The starting design is a 63-residue helical minibinder that rests its second and third helices against RsfS, the bacterial ribosomal silencing factor.

Target sequence: MSFSYQIAKKASKLAFSKKAEDILIIEIKDLTSISDYFVICTANSAIHAKTIYETILDGFISEEKPYRTEGLNNSSWIIMDYVNVVIHIFQEKERNYYSIERLWDDGNFEKFKNVE

Starting binder: MELLEEYEEKIEKVKDPPVRGFMEQVLYRFKKKIKEAKSEEEKEALKEDFRRIMRRIEKFYLE

The binder's second helix lies across the target's sheet, with Phe22 in a largely hydrophobic patch and Arg29 forming a salt bridge to the target's Asp81. The third helix meets the target's loops around Thr32 and Leu103. All structures and outcomes here are predictions from a model, and none has been checked by experiment. Substitutions always refer to the binder, and each variant is made from and compared with the reference, the best design up to that point.

The first variant is Pro18Leu/Asp49Asn. Pro18 sits against the target's Trp77 and Tyr98, and Asp49 hydrogen-bonds to its Thr32 and Ser33 backbone. The pair is predicted to bind worse. Both new residues keep the old partners, so the local contacts offer little explanation, though the binder's Arg29 and Lys32 lose touch with the target's Tyr67.

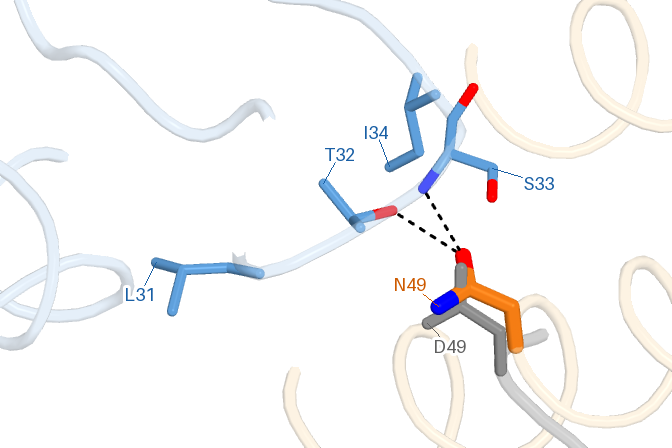
Asp49Asn near the target's Leu31, Thr32, Ser33 and Ile34, with the old side chain gray, the new one orange and the target's residues blue. Only one of the repeated predictions is pictured each time, with dashes for its possible hydrogen bonds; the text goes by what most predictions agree on, which may be fewer bonds.

Tyr28Phe/Phe60Leu alters a tyrosine lying on the target's Tyr67 and Arg68 and a phenylalanine lying on its Arg102 and Leu103. Predicted binding is about the same. Both replacements reach the same neighbors, suggesting that neither the hydroxyl at 28 nor the ring at 60 is essential.

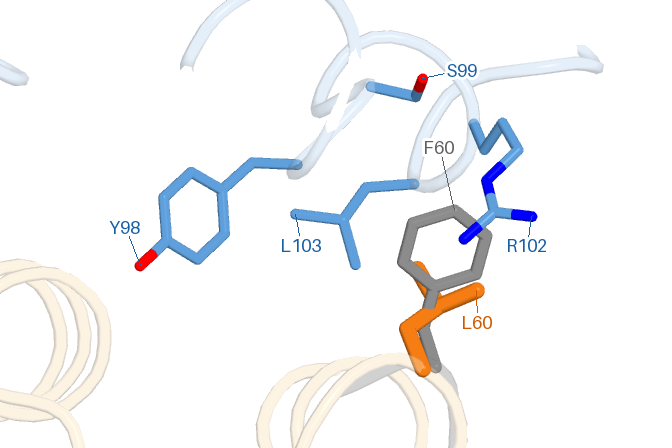
Phe60Leu beside the target's Tyr98, Ser99, Arg102 and Leu103.

In Asp16Arg/Gln25Gly, the original residues hydrogen-bond to the target's Tyr98 and Asp81, respectively. This variant is expected to bind worse. Arg16 bonds to the target's Tyr97 instead, and Gly25 hardly reaches the surface. Either lost bond could matter, as could glycine's tendency to destabilize a helix.

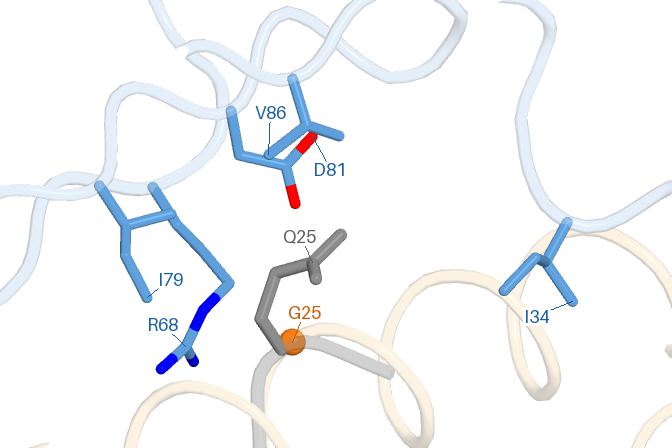
Gln25Gly with the target's Ile34, Arg68, Ile79, Asp81 and Val86.

Ile53His/Phe60His replaces Ile53, which touches the target's Thr32, Ile34 and Trp104, along with the ring against its Arg102 and Leu103. The model predicts little change in binding. His53 gives up Thr32, while His60 keeps its packing and adds hydrogen bonds to the target backbone at Tyr98 and Ser99. These sites may tolerate polar rings, or gains and losses may cancel.

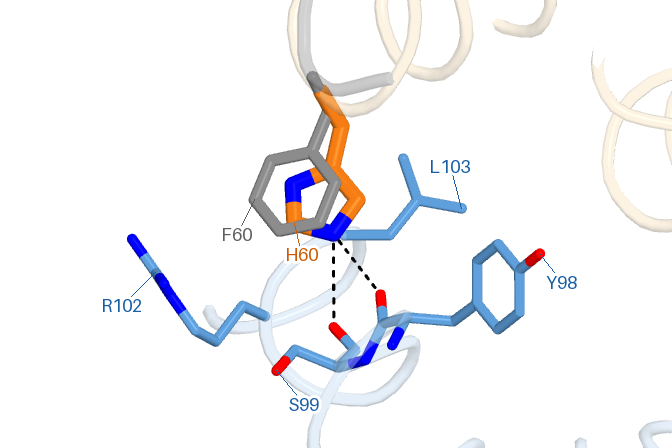
Phe60His next to the target's Tyr98, Ser99, Arg102 and Leu103.

Next comes Glu24Gln/Tyr61Phe. Glu24 sits near a like charge, the target's Glu70, while Tyr61 packs against the target's Tyr98 and hydrogen-bonds to its backbone. Binding is predicted to stay level. Gln24 removes the repulsion but makes little contact, and Phe61 keeps the packing without the hydrogen bond, so a benefit could be masking a cost.

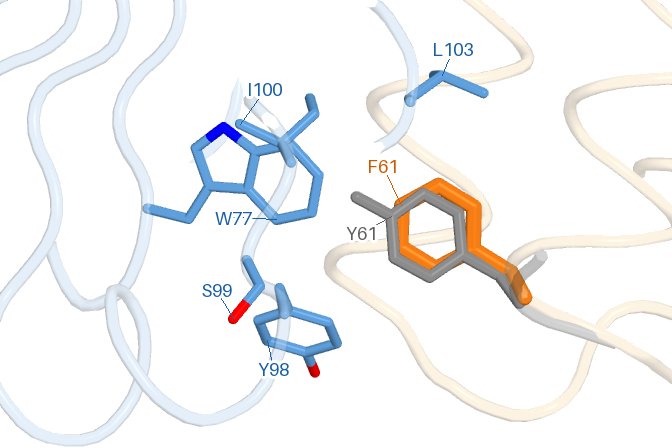
Tyr61Phe among the target's Trp77, Tyr98, Ser99, Ile100 and Leu103.

Val19Phe/Phe22Trp enlarges two side chains. Val19 touches the target's Tyr98, and Phe22 nestles among its Phe38, Trp77, Ile79, His88, Ile100 and Leu103. The result is predicted to bind worse. Phe19 only grazes the target, and Trp22 loses Phe38. The bigger rings probably fit this patch poorly, though neither is tested alone.

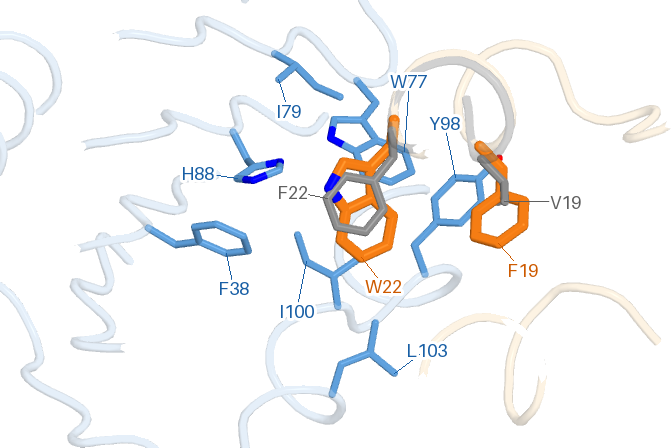
Val19Phe and Phe22Trp with the target's Phe38, Trp77, Ile79, His88, Tyr98, Ile100 and Leu103.

Glu24Arg reverses the charge facing the target's Glu70. It is predicted to bind better and becomes the reference. Arg24 settles against Glu70, and relief of the repulsion between two acids is the likely reason. The gain comes even though several binder contacts with the target's Tyr67 disappear.

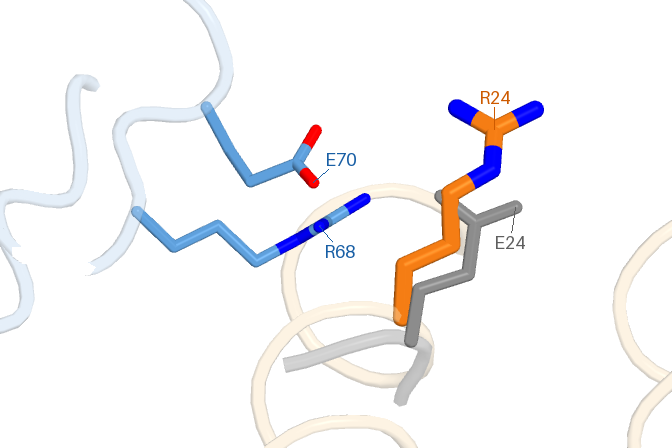
Glu24Arg opposite the target's Arg68 and Glu70.

Pro18Asn/Gln25Tyr changes the proline on the target's Trp77 and Tyr98, and the glutamine that now touches its Val86 as well as bonding to Asp81. The model has this variant binding better, so both substitutions are carried forward. Asn18 keeps the packing and adds hydrogen bonds to the target's Ser76 and Tyr98. Tyr25 loses the Asp81 bond but spreads over the target's Ile34, Phe38, Ile79, Asp81 and Val86. Covering that mostly nonpolar surface plausibly helps, but the credit cannot be divided between the two.

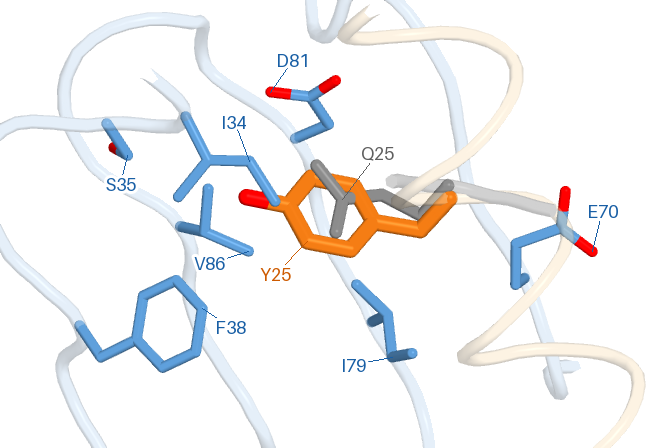
Gln25Tyr amid the target's Ile34, Ser35, Phe38, Glu70, Ile79, Asp81 and Val86.

Asn18Ile/Asp49Glu removes the amide bonded to the target's Ser76 and Tyr98 and lengthens the acid bonded to its Thr32 and Ser33. Predicted binding is far worse. Ile18 packs without hydrogen bonds, and although Glu49 gains contact with Ser33, the binder's Phe22 comes away from the target's Phe38, Ile79 and His88. The pair may shift the binder enough to unseat that ring.

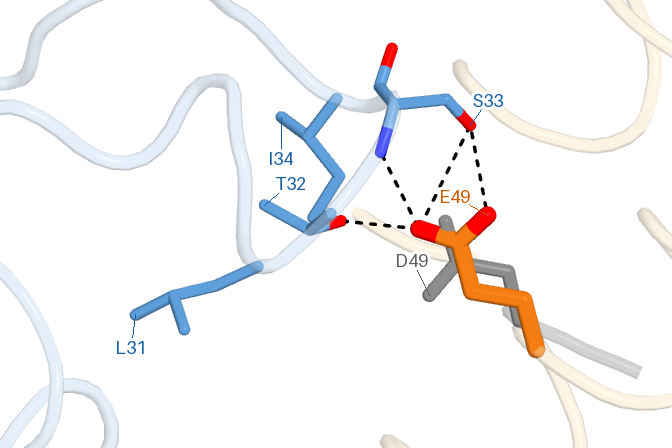
Asp49Glu by the target's Leu31, Thr32, Ser33 and Ile34.

With Tyr28Glu/Lys33Ser, the residues replaced are a ring on the target's Arg68 and a lysine bonded to the backbone of the target's Ser33. No real difference in binding is predicted. Glu28 still touches Arg68, the binder's new serine makes no lasting contact, and its Arg29 loses the salt bridge. Positions 28 and 33 seem forgiving, and that bridge may not be indispensable.

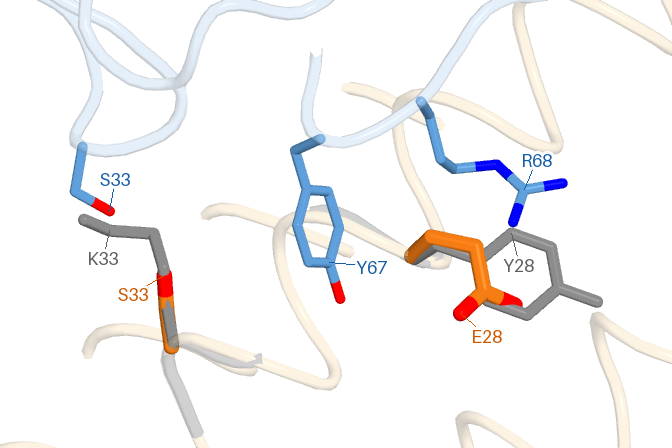
Tyr28Glu and Lys33Ser near the target's Ser33, Tyr67 and Arg68.

Val19Ile/Lys32Ser edits the valine on the target's Tyr98 and the lysine on its Tyr67. This pair is predicted to bind better and gives the new reference. Ile19 stays on Tyr98, while Ser32 scarcely reaches Tyr67. The contacts do not explain the gain, although isoleucine might fill the space more snugly.

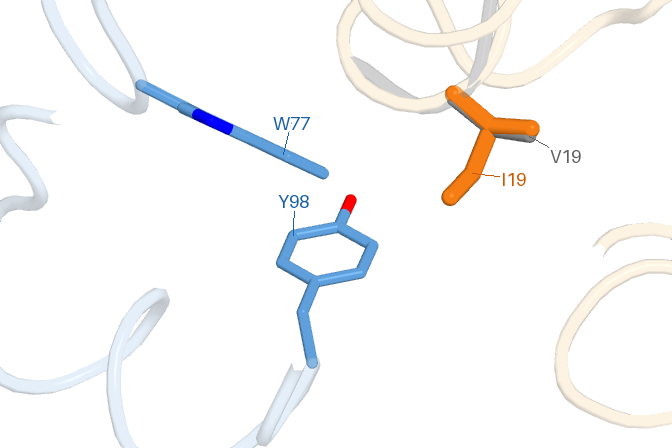
Val19Ile beside the target's Trp77 and Tyr98.

In Lys33Met/Ile53Val, the lysine starts out bonded to the target's Ser33 backbone, and the isoleucine touches its Ile34 and Trp104. The variant is expected to bind about as well as the reference. Met33 packs without the hydrogen bond, and Val53 retains only Trp104, again suggesting latitude at both positions.

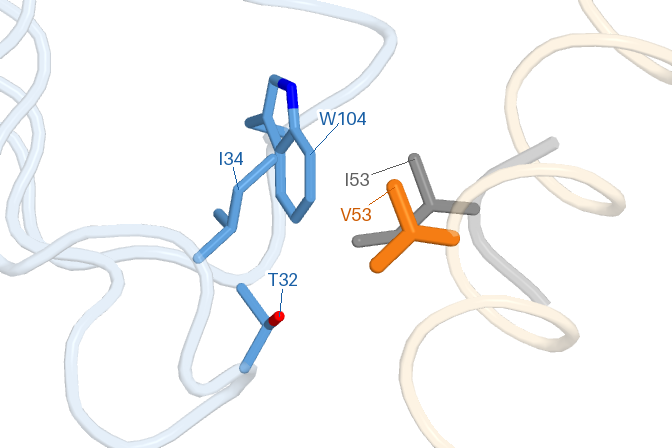
Ile53Val with the target's Thr32, Ile34 and Trp104.

Val26Ala/Arg29Tyr involves two residues resting on the target's Ile34, with Arg29 also reaching its Tyr67, Val83 and, through the salt bridge, Asp81. The model predicts far worse binding. Ala26 is left with little contact, and Tyr29 lies on the target's Ser33 and Ile34, bonding to the Ser33 backbone and abandoning the other partners. Since the salt bridge vanished earlier without an evident penalty, lost packing probably contributes.

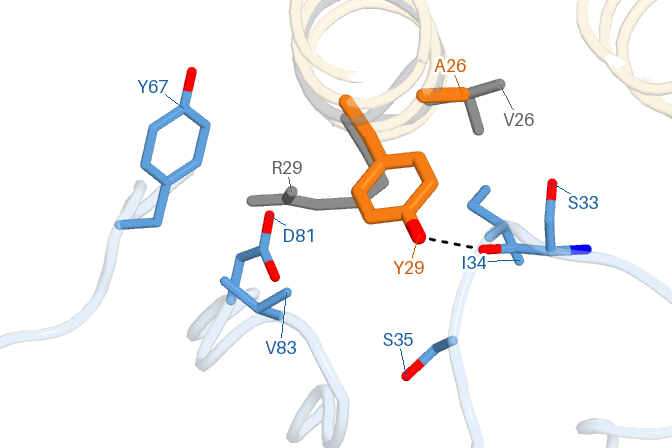
Val26Ala and Arg29Tyr around the target's Ser33, Ile34, Ser35, Tyr67, Asp81 and Val83.

Tyr61Val shrinks the residue that bonds to the target's Tyr98 backbone and packs on its Tyr98 and Leu103. It is predicted to bind worse. Val61 makes no consistent contact with the target. Phenylalanine kept the packing here in a variant that held level, so the ring's reach likely matters, while the hydroxyl's value remains unclear.

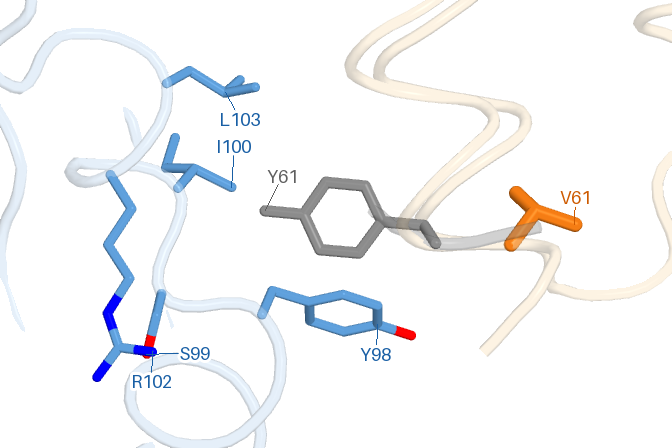
Tyr61Val near the target's Tyr98, Ser99, Ile100, Arg102 and Leu103.

Phe22Gln/Val26Leu swaps out the ring on the target's Trp77, Ile79, His88 and Leu103, together with the valine on its Ile34. Binding is computed to be far worse. Gln22 keeps only Trp77, and Leu26, despite its size, merely brushes Ile34. Stripping the hydrophobic patch of its aromatic partner is a likely cause, though position 26 may share responsibility.

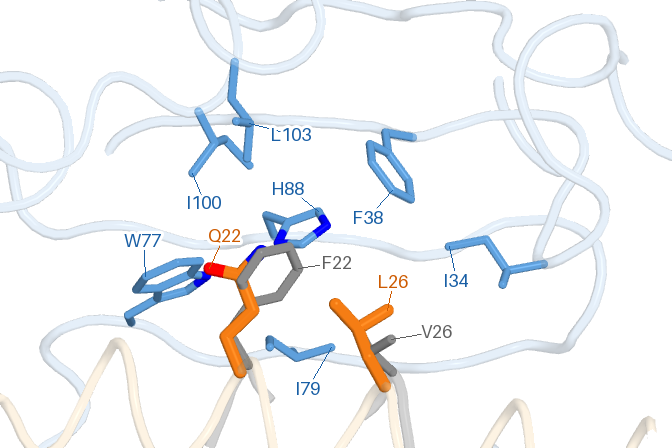
Phe22Gln and Val26Leu with the target's Ile34, Phe38, Trp77, Ile79, His88, Ile100 and Leu103.

Arg24Ile replaces the arginine, which in the current reference forms a salt bridge with the target's Glu70. Predicted binding hardly moves, and the reference stands. Ile24 packs against Glu70 with no charge at all, so the earlier gain probably came from removing the acid and making contact, more than from adding a positive charge. That also fits glutamine, which made little contact and brought no net gain alongside Tyr61Phe.

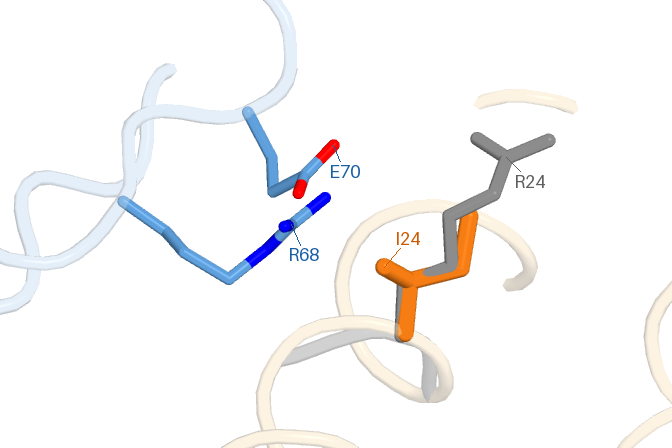
Arg24Ile opposite the target's Arg68 and Glu70.

The best design overall carries Pro18Asn/Val19Ile/Glu24Arg/Gln25Tyr/Lys32Ser. It is predicted to bind far better than the starting design, and its interface is modelled with confidence.

Final binder: MELLEEYEEKIEKVKDPNIRGFMRYVLYRFKSKIKEAKSEEEKEALKEDFRRIMRRIEKFYLE

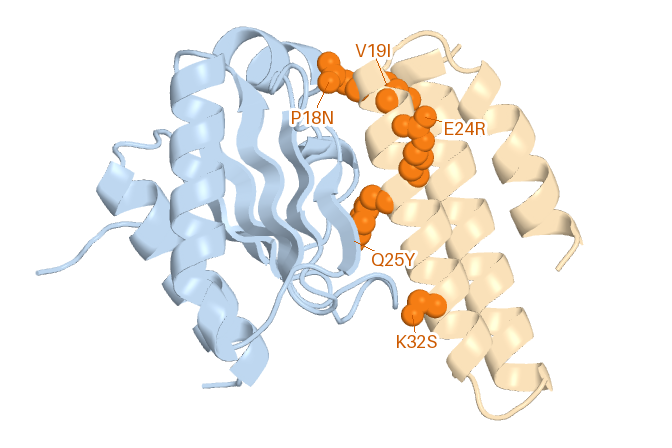
The final complex, with the target pale blue, the binder pale orange and the side chains that differ from the start as orange spheres.

For this target, the predictions favor a binder whose second helix covers the nonpolar face of the sheet with Phe22 and Tyr25, while Val26 and Arg29 rest on the target's Ile34. Around the target's Tyr98, they favor Asp16, a hydrogen-bonding Asn18, a modest aliphatic residue such as Ile19 and an aromatic ring at 61. Position 24 does best with a non-acidic side chain that touches the target's Glu70, and Asp49 is worth keeping against the target's Thr32 loop. Binder positions 28, 33, 53 and 60 appear flexible, and 32 needs no long side chain.

The clearest things to avoid are glutamate at 24 and a short side chain at 61. The predictions also disfavor bulky rings at 19 and 22, a polar residue at 22, glycine at 25, resizing Val26, tyrosine at 29, and leucine or isoleucine at 18 combined with a change to Asp49. These warnings all come from paired substitutions, so each individual residue's share is uncertain.